# Side-chain changes in a minibinder against endoribonuclease YbeY

Target, bacterial endoribonuclease YbeY: MKAYARAALALLSADGADVRVRVVGDAAIARWNRDFLGRDRPTNVLSFPEVGGVPARGARVAGDIVVSAPTCLSETVGWKEAPEARVFFFVLHGILHLAGYGHEKGGAPARRMRRKELALYRRVLDEEGRGRIR

Starting binder, 79 residues: MKNKKSLGGEYTDDELQEMLSGDLKDIVKNFPKYSLAEQKEYIIDAEYVIEFIADYGFKKSAKAEKKALKKLKKYFKSQ

Computed backbone of the complex, before any changes:
Amino acid sequence: MKAYARAALALLSADGADVRVRVVGDAAIARWNRDFLGRDRPTNVLSFPEVGGVPARGARVAGDIVVSAPTCLSETVGWKEAPEARVFFFVLHGILHLAGYGHEKGGAPARRMRRKELALYRRVLDEEGRGRIR
Amino acid sequence: MKNKKSLGGEYTDDELQEMLSGDLKDIVKNFPKYSLAEQKEYIIDAEYVIEFIADYGFKKSAKAEKKALKKLKKYFKSQ
């Protein structure tokens, strides 16, 4: 996971980033979701920016990402990548939120974020070579 | 509907393809307004998006992306 996250941050030019990734199970992430967001259900990923407010493009990328491996794997059934690469897709989603994607002013923040997500996922897997091997 | 190959579990396959189509229309329309750096970044990213969505069976979307990318590359080189 560390290598994938570092590669993604490098491709985003997010030098000096301080991102912590926590891989947990459904019970743990449901507890986090309930305790912090008032939602009593599992989710695939939660992100917690270190700086208050909405993350901005171009600012330092810093925060925590909590991801449920069971939920991530259940949502990527039929994907050809190895389990770690499948979970990384959701970690990448959290990294993009911490980097300010999806919060831009304009008509299509979600579409722009989704396109970047697809591009970076493939680029990281190509650079690391691990998704292709397993 | 169809959700066996949804990307990230948030969207059905039909919803994701509609998002890609809508995003592509916006990019083609606004490409001349992007900076040269932004144009170059899109061109690099688009090749990876095409590979990914083709691998996941979105062949019509991949074909549309490839056709648009060809035109946008010509535009970029002409500047």

The site centred on a basic target helix carrying R111, R114, R115, K116, R122 and R123, with a nonpolar patch formed by target L118, A119, Y121 and the loop residue W79. The binder met it mainly with helices 1 and 2, plus an N-terminal loop and E65 of helix 3.

Every structure and outcome here was computed, not measured. Each mutant was built from and compared with the reference, the best design at that point, initially the starting binder.

## 1. E10→G + I44→T

E10→G + I44→T was predicted to be tolerated, without gain, and the reference stayed. Binder loop position 10 had no lasting target contact as glutamate or glycine. In helix 2, T44 only grazed target R123, as isoleucine had, so neither original side chain appeared to contribute much.

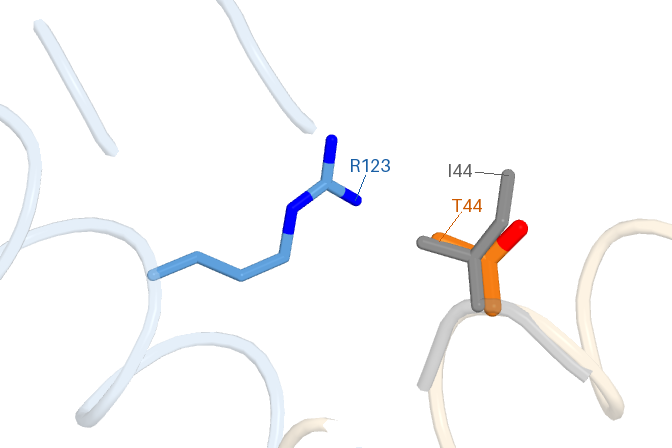
I44→T beside target R123, with the old side chain gray, the new one orange and the target blue. Dashes in these pictures mark polar contacts in a single prediction; a bond that most other predictions lack is treated as absent in the text.

## 2. L20→N + E41→Q + I44→E + Y48→F

L20→N + E41→Q + I44→E + Y48→F ranked far lower and was dropped. In the reference, binder E41 formed a salt bridge with target K116, and Y48 lay against target A119, R122, R123 and D126. Binder L20 lightly touched target R115 and L118, and I44 grazed target R123. The mutant could not be placed reliably. Neutralizing E41, making position 20 polar or removing the Y48 hydroxyl could each have contributed.

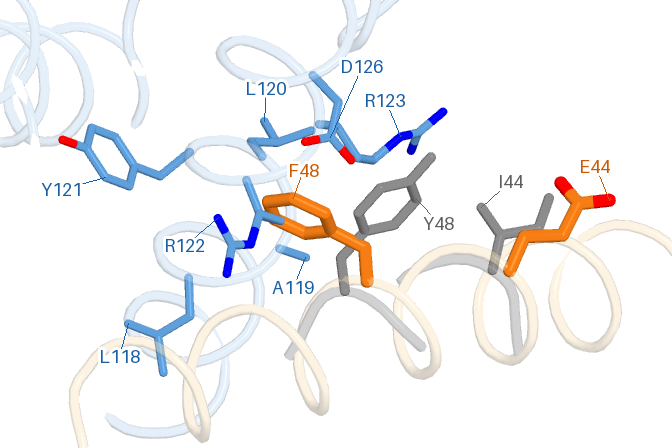
Y48→F and I44→E laid onto the reference pose, near target A119, R122, R123 and D126.

## 3. E10→W + Y48→Q

The predicted effect of E10→W + Y48→Q was negative, and neither change was kept. Binder W10 reached target F89 and F90, where glutamate had made no contact, and the pose shifted. Binder Q48 still met target A119, R122 and R123 but lost D126. Glutamine may have covered this surface less well than an aromatic ring, or the tryptophan may have drawn the binder into a poorer position.

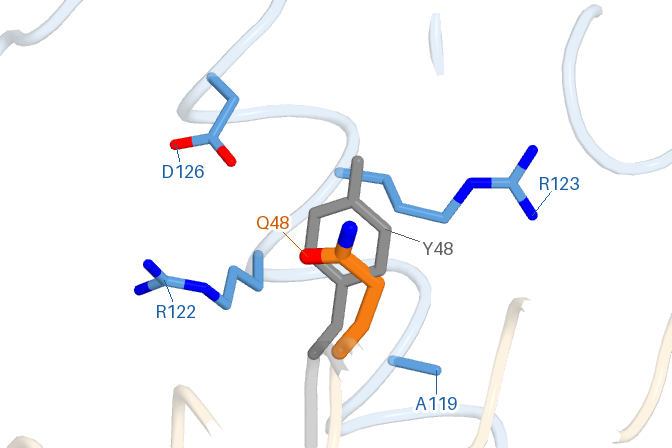
Y48→Q with target A119, R122, R123 and D126.

## 4. G22→E + D23→Q + D26→Y + D45→V

G22→E + D23→Q + D26→Y + D45→V was predicted to be severely damaging and was discarded. It removed aspartates that had formed salt bridges: binder D23 with target R115, D26 with target R111, and D45 with target K116 and R123. No dependable pose emerged. Lost charge pairing was a likely cause, apparently not offset by a new acid at position 22, where glycine had skimmed target R111.

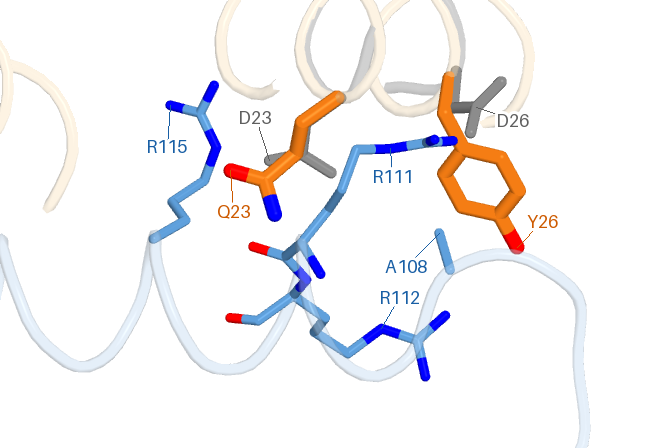
D23→Q and D26→Y superimposed on the reference pose, with target A108, R111, R112 and R115.

## 5. M19→E + D23→Y + V49→Y + E65→D

With M19→E + D23→Y + V49→Y + E65→D, the modelled interface deteriorated sharply, so the reference stood. Binder M19 had rested on target R111, V49 had sat against target L118 and A119, and both D23 and E65 had paired with target R115. The new pose was too uncertain to read. Plausibly, tyrosine crowded the space that valine had filled, while target R115 lost one acidic partner and was harder for the shortened other to reach.

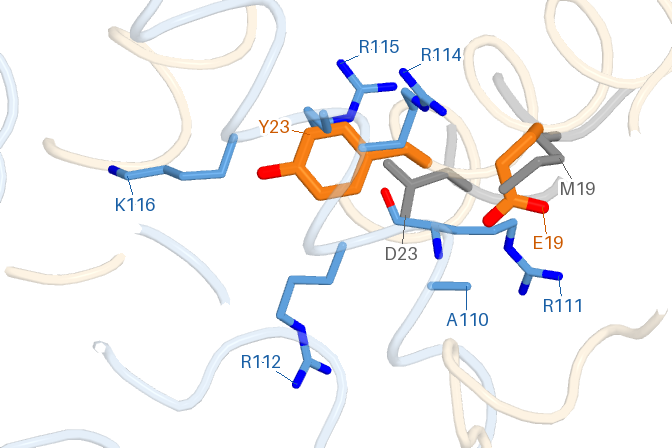
D23→Y and M19→E laid onto the reference pose, near target R111, R112, R114 and R115.

## 6. L7→F + E41→A + V49→I + E65→R

L7→F + E41→A + V49→I + E65→R ranked lower and was not kept. Binder L7 had contacted target W79 and L118, with a backbone hydrogen bond to target R114, and V49 had also met target L118. Both side chains grew, but no trustworthy pose showed how they fitted. Charge offered one explanation: A41 could not keep the salt bridge to target K116, and R65 put a positive group where an acid had faced target R115.

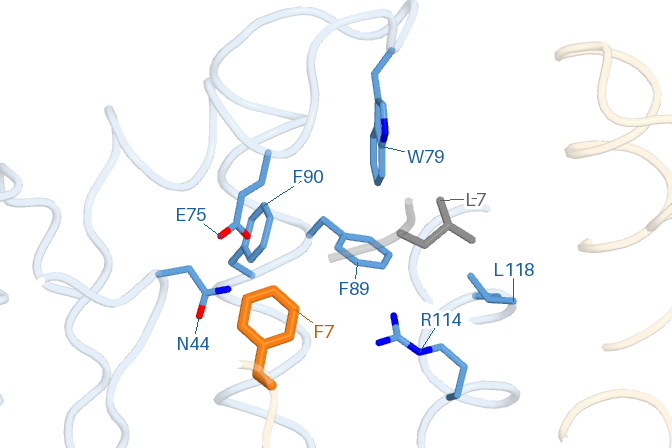
L7→F overlaid on the reference pose, among target W79, F89, R114 and L118.

## 7. E10→Y + Y11→L + D26→E + F52→Y

E10→Y + Y11→L + D26→E + F52→Y ranked level with the reference, which was retained. Binder Y10 and L11 only brushed target R114, against which Y11 had packed. Binder E26 gave up the salt bridge to target R111 and grazed target A108. Binder Y52 kept target L118 and Y121 but traded W79 for R122. New contacts, including those of binder Y56 with target K80 and E81, may have balanced the losses.

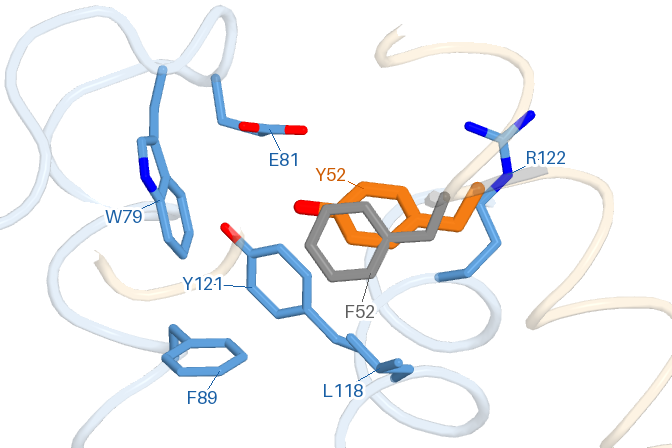
F52→Y with target W79, L118, Y121 and R122.

## 8. D45→N + D55→E

D45→N + D55→E was predicted to destabilize the complex greatly and was dropped. In helix 2, binder D45 had bridged target K116 and R123, and D55 had paired with target R122. The mutant had no well-defined pose. Because E55 kept its charge while N45 kept roughly its shape but became neutral, the lost charge at 45 was the likelier cause. That agreed with mutant 4, although neither isolated it.

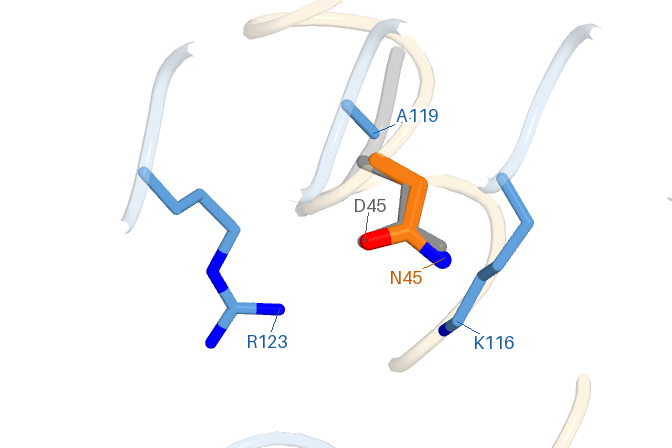
D45→N laid onto the reference pose, beside target K116, A119 and R123.

## 9. L7→V + L20→K

L7→V + L20→K was predicted to be damaging, leaving the reference in place. Valine shortened the loop side chain that had reached target W79 and L118. Lysine added a positive charge to helix 1 where leucine had lightly met target R115 and L118, a poor match in principle for either neighbour. Without a reliable pose, this remained an inference.

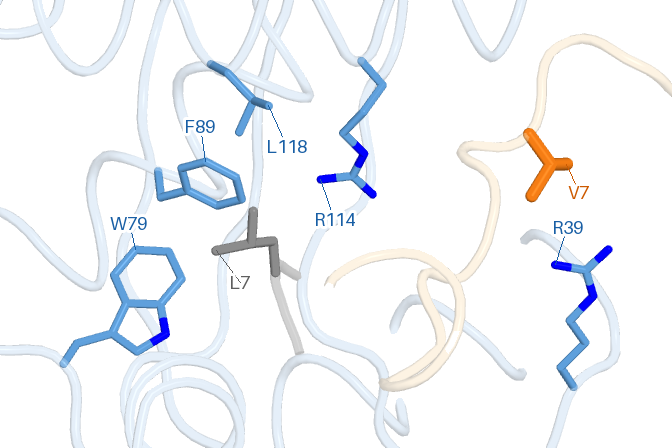
L7→V superimposed on the reference pose, near target W79, F89, R114 and L118.

## 10. Y56→H + A64→V

Y56→H + A64→V ranked higher and became the reference. In helix 2, binder H56 lay against target W79 and hydrogen-bonded to target E81, just as tyrosine had; both offer a flat ring with a donor group. Position 64 in helix 3 had no persistent target contact before or after. Binder M19 gained contact with target R114, but the contacts did not clearly explain the improvement.

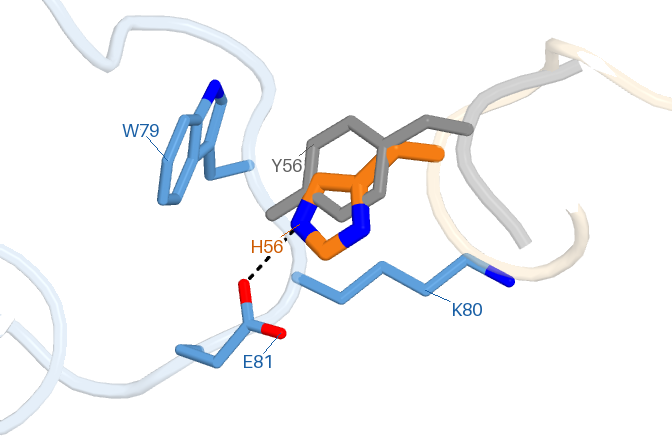
Y56→H with target W79, K80 and E81.

## 11. G9→R + Y11→F

The predicted effect of G9→R + Y11→F was neutral, and the pair was not carried forward. Binder position 9 only skimmed target E75 as either residue, so the arginine gained no salt bridge. Binder F11 sat more closely against target R114 than tyrosine did in this reference, while binder E10 came near the like-charged target E75, possibly cancelling any benefit.

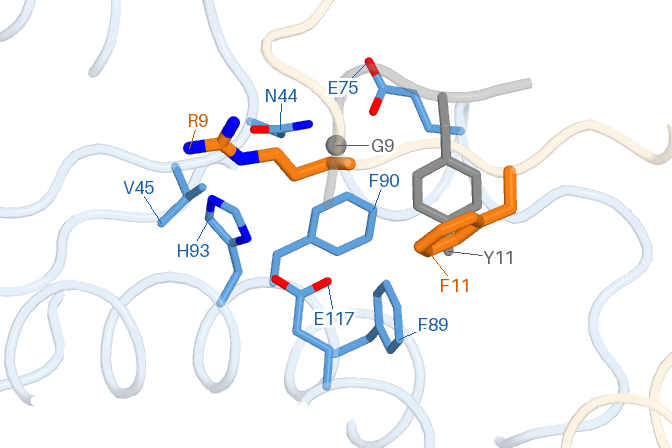
G9→R and Y11→F with target N44, E75, F89, F90 and E117.

## 12. D26→V + A46→I

With D26→V + A46→I, the modelled interface improved greatly, and this mutant became the reference. Binder D26 had by then no stable target contact, nor had A46. Their replacements made only light ones, V26 with target R112 and I46 with target R115. The pose shifted, however: binder L7 packed against target W79, D23 against target R112, and M19 against target A110 instead of R114. The two nonpolar side chains may have reseated helices 1 and 2, but their separate shares were unknown.

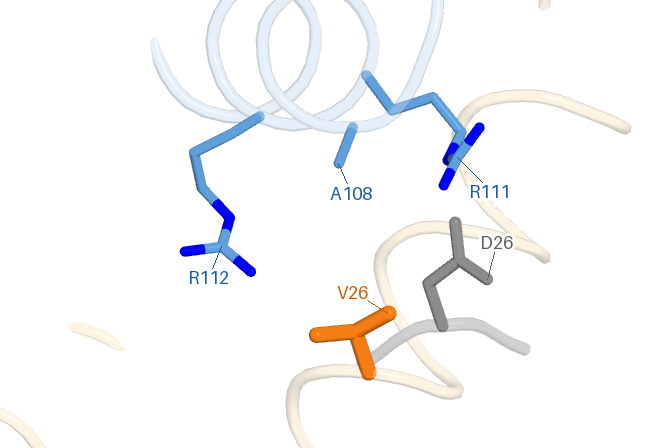
D26→V near target A108, R111 and R112.

## 13. L7→N + Y11→N + G22→Q + D55→Q

L7→N + Y11→N + G22→Q + D55→Q was predicted to be advantageous, and all four changes entered the reference. In the binder loop, N7 let go of target W79, and N11 replaced packing against target R114 with a hydrogen bond. Binder Q22 lay along target R111, which glycine had hardly reached. Binder Q55 exchanged salt bridges to target K80 and R122 for packing and a hydrogen bond with R122, which binder F52 now also met. A closer fit around these arginines may have outweighed the losses.

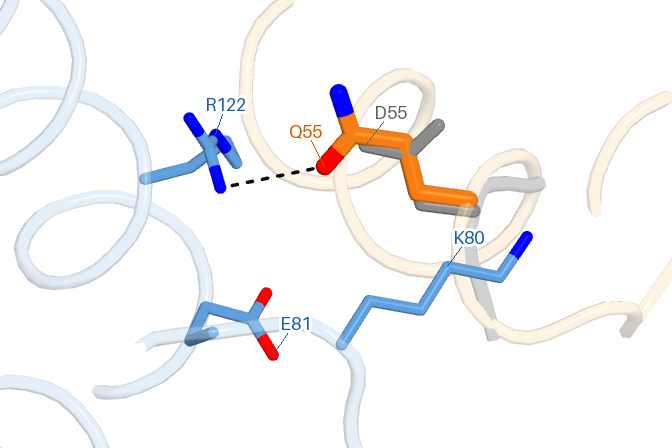
D55→Q with target K80, E81 and R122.

## 14. G8→A + E65→N

G8→A + E65→N was predicted to destabilize the complex and was set aside. Binder A8 lost glycine's faint contact with target N44, and N65 lost the salt bridge to target R115. Binder M19 also moved from target A110 to R114. The missing salt bridge seemed the likelier cause, consistent with mutants 5 and 6, which had also replaced E65.

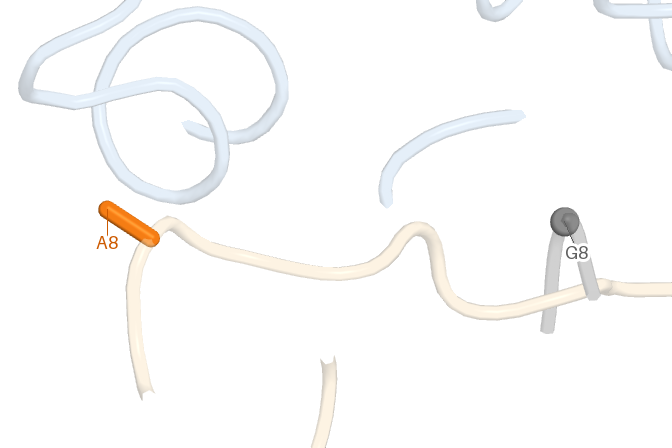
G8→A, with the previous binder laid onto the new pose and no target residue close enough to draw.

## 15. Q17→K + Q55→D

Q17→K + Q55→D was predicted to be tolerated but did not displace the reference. Position 17 in helix 1 had no regular target contact either way. Binder D55 formed salt bridges with target R122 and R132 in place of glutamine's hydrogen bond and packing, while F52 lost target R122. Acid and amide seemed comparable here, suggesting that D55→Q alone had not driven the gain in mutant 13.

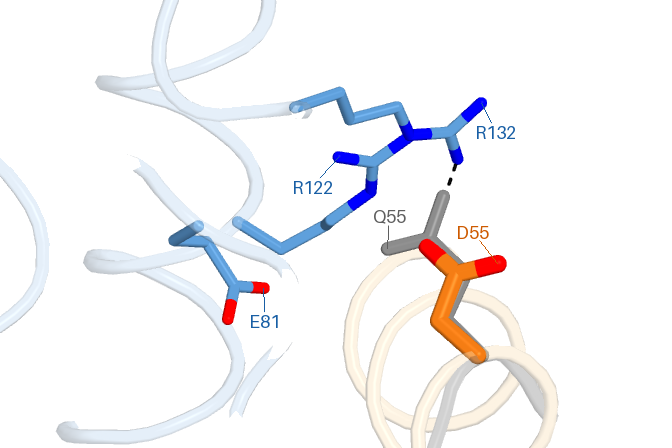
Q55→D with target E81, R122 and R132.

## 16. G8→A + N11→I

G8→A + N11→I ranked about the same, and the reference was unchanged. In a shifted pose, binder A8 packed against target F89 and F90, whereas glycine had brushed target N44. Binder I11 rested on target R114 instead of hydrogen-bonding to it. Binder K4 gained a hydrogen bond to target H103, but E10 approached the acidic target E75. The loop seemed able to exchange contacts with little net effect.

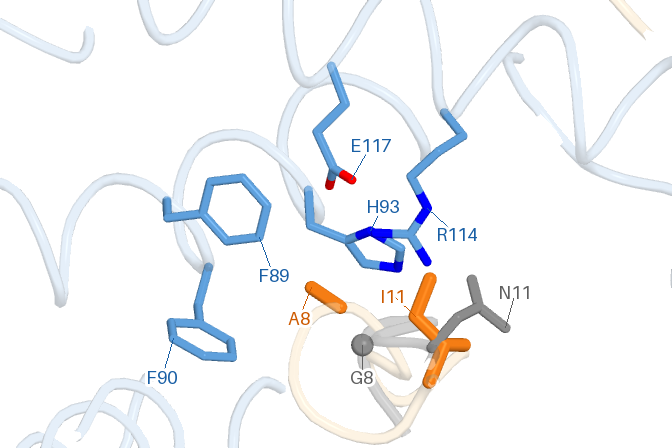
G8→A and N11→I, with the previous binder laid onto the new pose, near target F89, F90 and R114.

## The resulting design

The best design overall was mutant 13, which ranked far higher than the start and carried L7→N + Y11→N + G22→Q + D26→V + A46→I + D55→Q + Y56→H + A64→V.

Final sequence: MKNKKSNGGENTDDELQEMLSQDLKVIVKNFPKYSLAEQKEYIIDIEYVIEFIAQHGFKKSAKVEKKALKKLKKYFKSQ

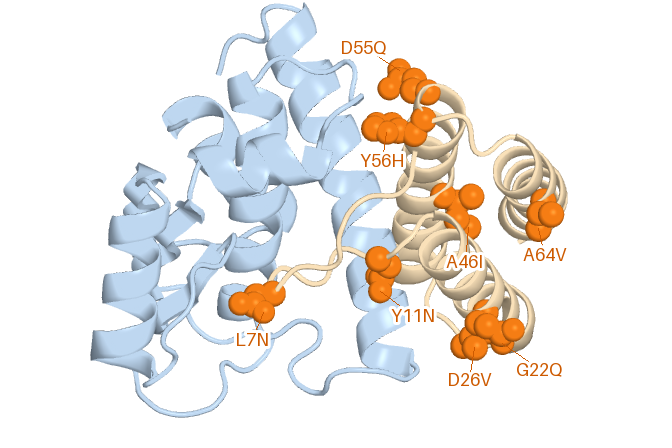
The final complex, with the target pale blue, the binder pale orange and side chains that differ from the start as orange spheres.

## What the predictions favored against YbeY

The predictions favored acids facing the target's basic helix. In the confidently modelled final interface, binder D23 paired with target R112 and R115, E65 with target R115, and E41 and D45 with target K116. Every mutant that replaced one of these ranked lower, although always alongside other changes.

Nonpolar and aromatic side chains covered the neighbouring surface. Binder L16, L20, the compact V49 and F52 gathered around target L118, and Y48 lay across target A119, R122 and R123. At binder position 56, a ring able to hydrogen-bond suited target W79 and E81. The largest predicted gain came with nonpolar V26 and I46 together at the edge of the interface. Binder positions 10, 11 and 55 accepted varied side chains, and extra loop contacts with target F89 and F90 brought no predicted advantage.

The predictions argued against neutralizing the paired acids at binder positions 23, 41, 45 and 65, even to similar amides, and against placing positive charge near target R115. More tentatively, they disfavored polar residues at binder position 20, larger ones at 49, and replacing Y48.